Biochemist: A tyrosine flanked by proline and glycine marks this loop-rich site on our target, a peptidoglycan-binding domain-containing protein from Ferrovibrio sp.

The target sequence is: MTQDYRLKSAIGADRETDPDDIWTVKNNLKNNGYFSAPPYGVTPYPDQFLLDAIKQYQKENDLKVDGIMLPDGETERHMLENFAAKSPTMWCRHCQGPHGGVYSPTVCFQCWQKGLR

The starting minibinder, 80 residues long, is: HLTKKEIRRLLPTLVKKMKFQIKLIVRINRRRSKAFIRGEAEKVLSQAAANIEGSEGPALAAAFRAARPGLLRFLDRAMN

Predicted structure:
């Protein structure tokens, strides 16, 4: 698959997050110089380091500086257009959607949560 | 190489940040069994200890590992 990863859930909006989204965004930000992993490394859960990295990216690229990334929002679209280094996208064998491989190389978090393997 | 004084200063911050991660693990996986949630938290804690050892050295990693029982008790409270 050559399609880019696309967010399934909002990041930073006080809503439930998808670990595949978090893992992918953190690693893309890291690979492009916006995220410095804390001493405990990259985790698939939101934290202040992720929030700070999103805000820094938004500030440097003249986006709204709110630490929020919405599916198909301006920050996601800008990153997709401008990141040179992106983490490999994995594909779910059940929904054929993209995922980060947090729980399985072949099943995304959403399908995994439903019990699909 | 971190001194004992530096470890005493840094460790509480790391533990506080790990407690926040534990709360998120519970929230995100709230529809799963307590055994599943504990497994996820234990994976995160083990990986965190290994990462701390690589980035900060064995002394802070050992101190962090010693905090694991307290972090797991916090997890139990967070799961209700």
């Amino acid at each position: 698959m050559t399609q880019d990863y696309r967010l399934k859930s909002a990041i930073g909006a006080d809503r439930e997050t998808d670990p595949d989204d978090i893992w992918t965004v953190k690693n893309n930000l890291k690979n492009n110089g916006y995220f410095s992993a804390p001493p405990y490394g990259v985790t698939p859960y939101p934290d202040q380091f992720l929030l700070d990295a999103i805000k820094q990216y938004q500030k440097e690229n003249d986006l709204k500086v709110d630490g929020i990334m919405l599916p198909d929002g301006e920050t996601e679209r800008h990153m997709l257009e401008n990141f040179a280094a992106k983490s490999p996208t994995m594909w779910c064998r059940h929904c054929q959607g993209p995922h980060g491989g947090v729980y399985s190389p072949t099943v995304c978090f959403q399908c995994w949560q439903k019990g699909l393997r | 190489h971190l001194t004992k004084k530096e470890i005493r200063r840094l460790l509480p911050t790391l533990v506080k940040k790990m407690k926040f991660q534990i709360k998120l693990i519970v929230r995100i996986n709230r529809r799963r069994s307590k055994a599943f949630i504990r497994g996820e938290a234990e994976k995160v804690l083990s990986q965190a200890a290994a990462n701390i050892e690589g980035s900060e050295g064995p002394a802070l990693a050992a101190a962090f590992r010693a905090a694991r029982p307290g972090l797991l008790r916090f997890l139990d409270r967070a799961m209700n």

Structural biologist: Both the structures and the effects we discuss are computed, with nothing measured in a lab. Two binder helices meet the target loop carrying that tyrosine, Tyr40.

Biochemist: What does Phe20Leu + Lys43Arg do to the binder?

Structural biologist: Predicted affinity rises sharply. Binder Leu20 gives up phenylalanine's contact with target Asp47. But where lysine has no stable partner, binder Arg43 hydrogen-bonds to the target's Val102 backbone and rests against Tyr103. Arginine's broader reach may help, though neither mutation is isolated. This becomes the parent sequence, on which further mutants are built.

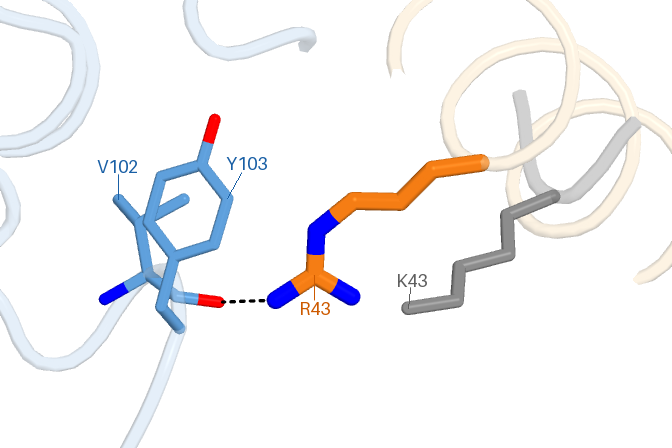
Lys43Arg beside target Val102 and Tyr103, with the old side chain gray, the new one orange and target residues blue. Each close-up shows one of several predicted models, with close polar atoms joined by dashes; the description keeps to bonds found in a majority of the models.

Biochemist: And Gln21Asn + Ser55Trp?

Structural biologist: The calculation strongly disfavors it and finds no reliable pose. In the parent sequence, binder Gln21 hydrogen-bonds to target Thr43 and the Pro46 backbone, and binder Ser55 to the target's Pro39 backbone. Asparagine may fall short, or tryptophan may crowd the loop.

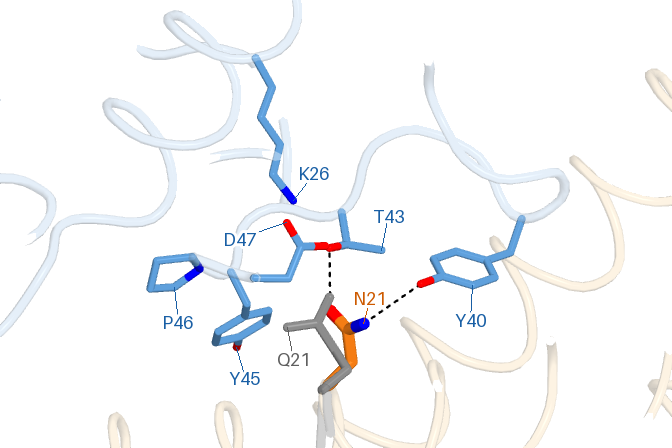
Gln21Asn near target Thr43, Pro46 and Asp47.

Biochemist: What about Met18Glu + Arg27His + Arg31Ile?

Structural biologist: That mutant is predicted to bind far more weakly, and its placement is uncertain. Binder Met18 normally lies against target Tyr40, while the arginines form salt bridges with target Asp14 and Glu16. Putting an acid against the ring and removing those charges could both be costly.

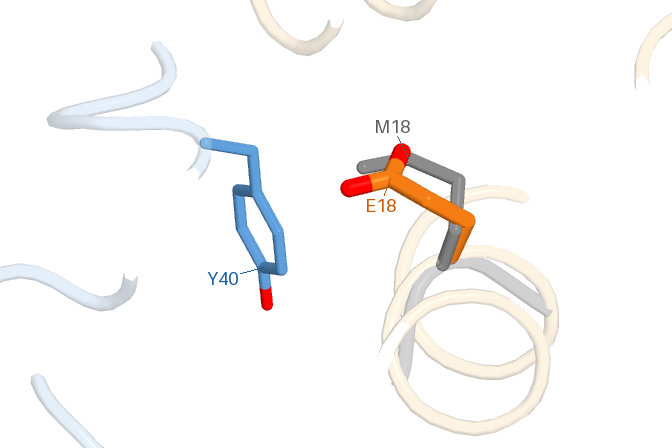
Met18Glu beside target Tyr40, overlaid on the parent pose.

Biochemist: How does Asn29Gln + Ala48Met fare?

Structural biologist: Predicted affinity falls steeply. Binder Gln29 keeps the hydrogen bond to target Tyr45, and binder Met48 touches target Thr43 as well as alanine's partner, Tyr40. Binder Lys17 leaves target Phe49, but the contacts don't explain so large a drop.

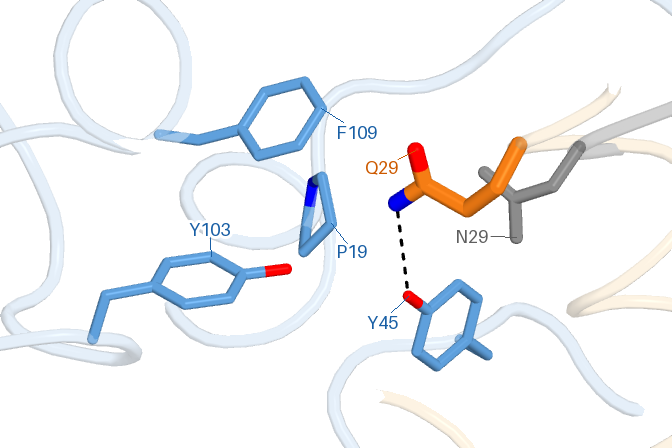
Asn29Gln near target Tyr45 and Tyr103.

Biochemist: And Val44Leu?

Structural biologist: It is predicted to improve binding. Valine on the binder's second helix touches target Tyr45; leucine also reaches Thr43, suggesting that the longer side chain fills this space better. Binder Leu24 also gains contact with target Tyr45 and Pro46. Leu44 joins the parent sequence.

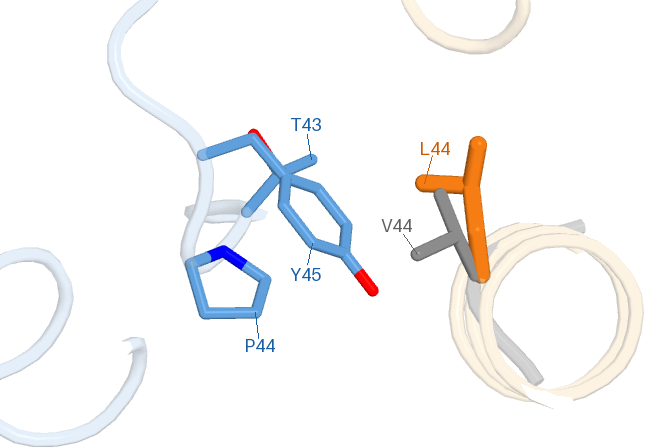
Val44Leu beside target Thr43, Pro44 and Tyr45.

Biochemist: What happens with Leu14Ile + Leu24Phe + Glu40Ile?

Structural biologist: Predicted affinity increases, and the pose shifts. Binder Ile14 adds target Tyr40 to the existing Pro39 contact. Binder Phe24 keeps target Pro46 and Asp47, exchanging Tyr45 for Gln48 and Leu51. Binder Ile40 replaces glutamate's hydrogen bonds to target Tyr45 and Tyr103 with nonpolar contact on Tyr45. Better hydrophobic coverage is plausible, and all three enter the parent sequence together.

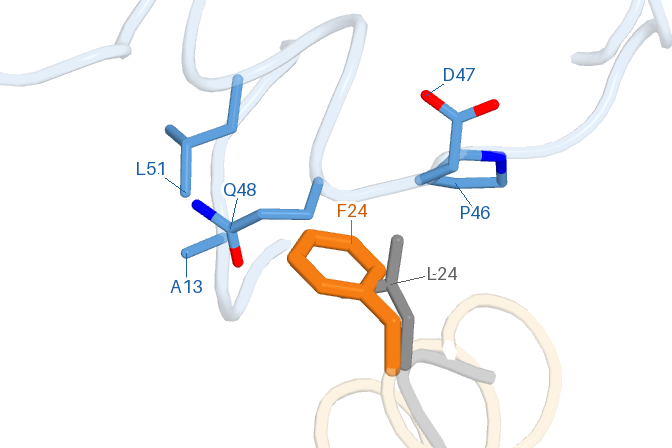
Leu24Phe near target Pro46, Gln48 and Leu51, with the old binder overlaid on the new pose.

Biochemist: How about Arg30Lys + Leu44Trp?

Structural biologist: The pair is predicted to impair binding severely, leaving no trustworthy pose. Lysine retains the charge that binder Arg30 offers target Asp14, so I suspect tryptophan is too bulky for leucine's place against target Thr43 and Tyr45.

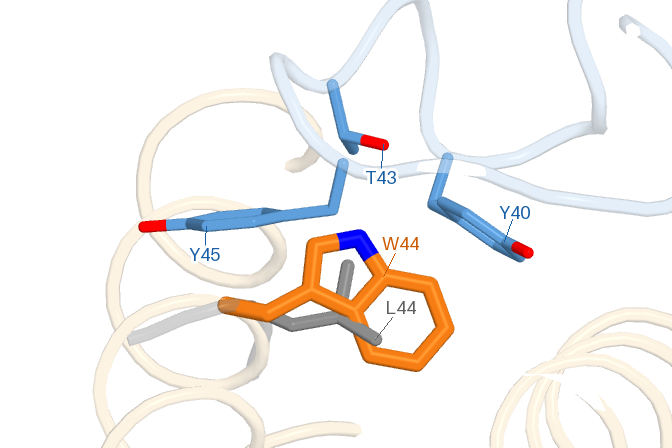
Leu44Trp near target Thr43 and Tyr45, overlaid on the parent pose.

Biochemist: And Leu44Tyr + Gln47Trp + Ala48Leu?

Structural biologist: Predicted affinity decreases greatly, and the binder cannot be placed reliably. In the parent sequence, Leu44 meets target Thr43 and Tyr45, Gln47 grazes target Pro44, and Ala48 sits against target Tyr40. Enlarging all three probably overfills this helix face.

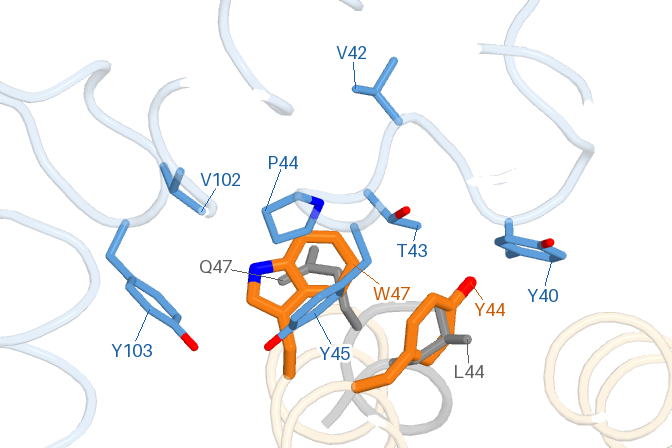
Gln47Trp and Leu44Tyr near target Thr43, Pro44, Tyr45 and Tyr103.

Biochemist: What does Gln21Ile do alone?

Structural biologist: It is strongly disfavored by the calculation. Binder Gln21 now hydrogen-bonds to target Tyr40, Thr43 and the backbone of Tyr45 and Pro46. Isoleucine merely leans on Tyr40 and Thr43 in a different pose, suggesting that the amide positions the binder.

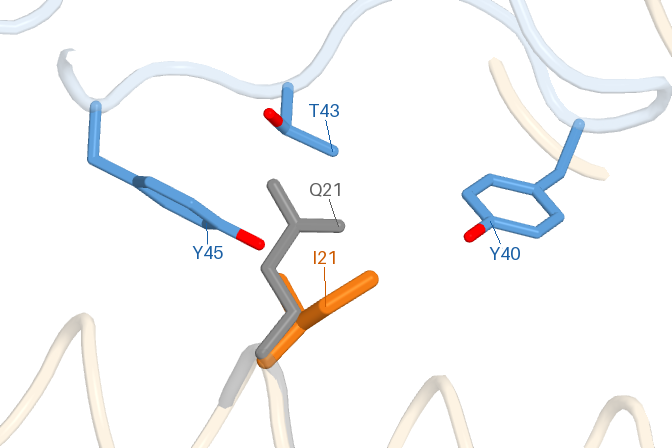
Gln21Ile near target Tyr40 and Thr43, with the old binder overlaid on the new pose.

Biochemist: And Gln21Lys + Ile52Pro?

Structural biologist: Predicted affinity falls a long way, with no dependable pose. Lysine's side chain cannot both donate and accept hydrogen bonds as glutamine's does. Proline may also distort the binder's second helix where Ile52 meets target Tyr40.

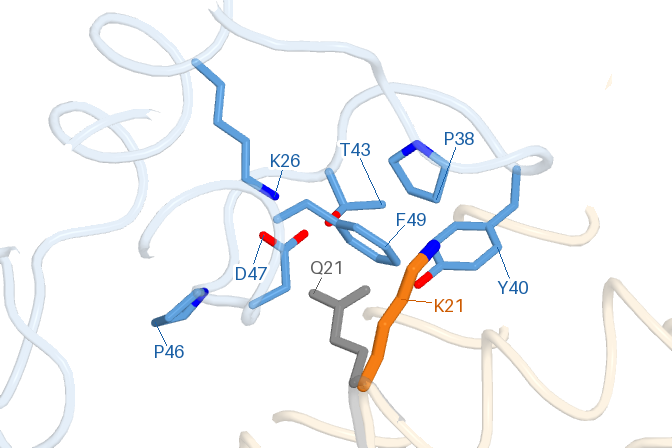
Gln21Lys near target Tyr40, Thr43 and Asp47, overlaid on the parent pose.

Biochemist: What about Phe24His?

Structural biologist: This mutant is predicted to bind much more weakly. Binder His24 still touches target Pro46 and Leu51 but loses Asp47 and Gln48. The smaller, more polar ring probably covers this patch less well.

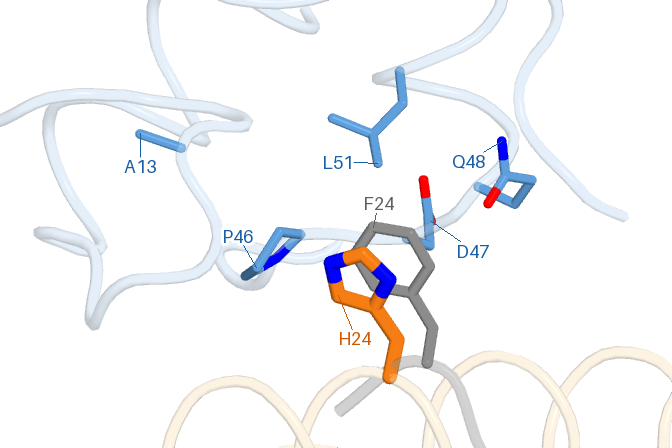
Phe24His beside target Pro46, Asp47, Gln48 and Leu51.

Biochemist: How does Gln21Leu fare?

Structural biologist: Predicted affinity decreases sharply. The binder adopts another pose, with Leu21 against target Pro44 and Tyr45. Like isoleucine, leucine cannot make glutamine's side-chain hydrogen bonds, which likely explains both results.

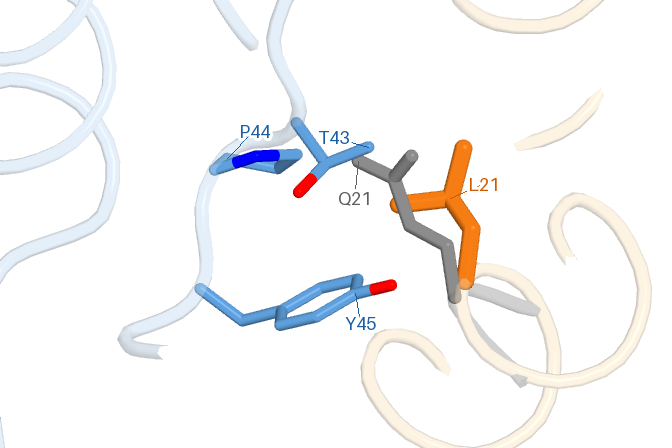
Gln21Leu near target Pro44 and Tyr45, with the old binder overlaid on the new pose.

Biochemist: And Met18Val + Ile28Phe + Arg32Lys?

Structural biologist: Together they are predicted to impair binding greatly. Binder Val18 retains contact with target Tyr40, and binder Lys32 the salt bridge to target Glu16. Binder Phe28 keeps target Pro46 but loses Ala13 and Asp14, while binder Ile14 leaves target Pro39 and Tyr40. A poorly fitting ring or the shorter valine could unsettle the first helix.

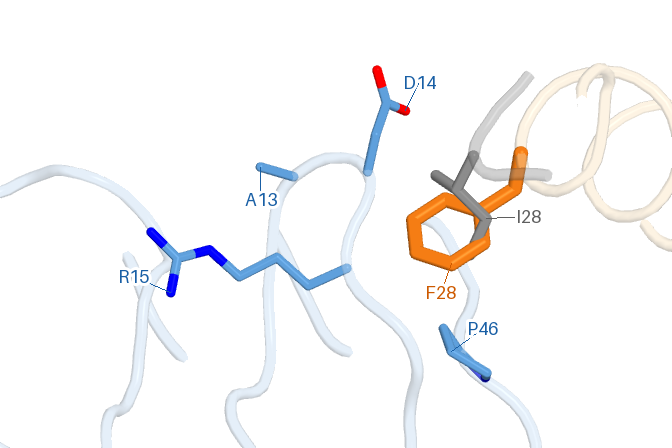
Ile28Phe near target Ala13, Asp14 and Pro46.

Biochemist: What happens with Lys17Gln + Arg30Tyr?

Structural biologist: Predicted affinity is essentially unchanged, so the parent sequence stays. Binder Gln17 loses target Phe49 but keeps Pro39 and the backbone hydrogen bond to Tyr40. Binder Tyr30 touches and hydrogen-bonds to target Asp14, perhaps compensating for the lost salt bridge.

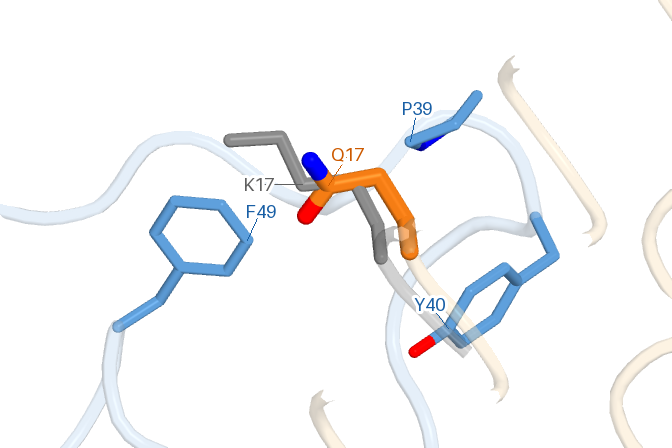
Lys17Gln beside target Pro39, Tyr40 and Phe49.

Biochemist: How about Ile25Leu + Arg27Tyr + Ile28Met?

Structural biologist: The calculation disfavors it heavily. Binder positions 25 and 27 lose their glancing contacts. Binder Met28 only brushes target Asp14, whereas isoleucine nestles against Ala13, Asp14 and Pro46. Losing that compact, branched shape may contribute.

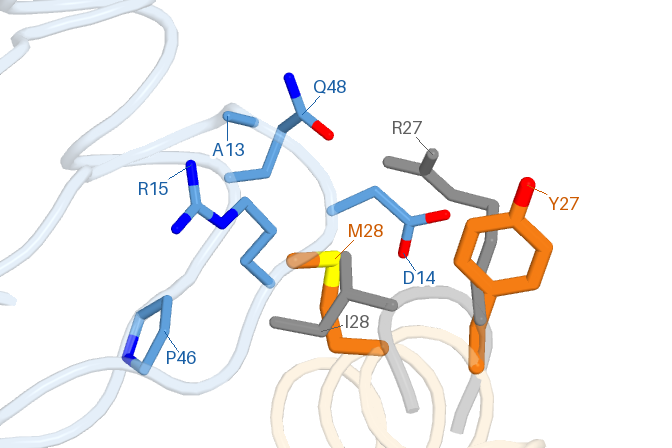
Ile28Met and Arg27Tyr near target Ala13, Asp14, Pro46 and Gln48.

Biochemist: And Arg27His + Arg30His?

Structural biologist: Predicted affinity falls. Binder Arg27 skims target Asp14 and Gln48, and binder Arg30 forms a salt bridge with Asp14. Neither histidine holds a lasting contact, probably because histidine is shorter and mostly uncharged.

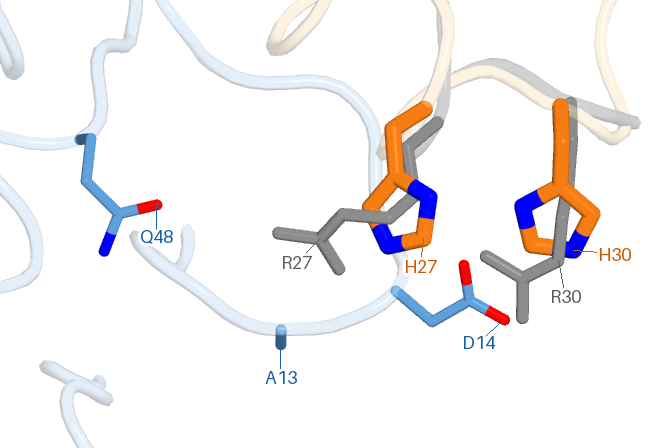
Arg30His and Arg27His near target Asp14 and Gln48.

Biochemist: Which sequence ranks highest overall?

Structural biologist: The one carrying Leu14Ile + Phe20Leu + Leu24Phe + Glu40Ile + Lys43Arg + Val44Leu. It is predicted to bind far more tightly than the start, with a confidently modelled interface.

Its sequence is: HLTKKEIRRLLPTIVKKMKLQIKFIVRINRRRSKAFIRGIAERLLSQAAANIEGSEGPALAAAFRAARPGLLRFLDRAMN

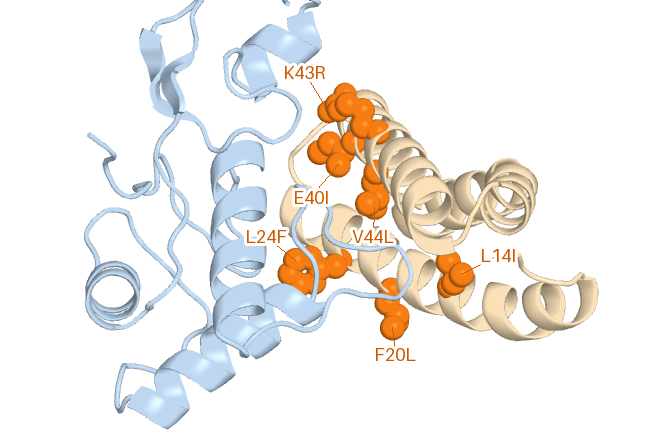
The final complex, with the target pale blue, the binder pale orange and side chains that differ from the start as orange spheres.

Biochemist: So what does this target want from a binder?

Structural biologist: The predictions favor a polar anchor surrounded by well-fitted nonpolar side chains. Single mutations give the clearest support: binder Gln21 for hydrogen bonds along the target's Tyr40 loop, Phe24 over target Pro46, Asp47, Gln48 and Leu51, and Leu44 against target Thr43 and Tyr45.

Less certainly, combined mutations favor binder Ile14, Met18, Ala48 and Ile52 around target Tyr40, binder Ile40 and Arg43 at target Tyr45 in the final pose, and binder Ile28 between target Ala13 and Pro46. The target's Asp14 and Glu16 appear to suit long, positively charged or hydrogen-bonding partners.

The predictions argue against a hydrophobic residue at binder position 21 or histidine at 24, and probably against extra bulk at 44 and 48, an acid at 18, or proline in the second helix.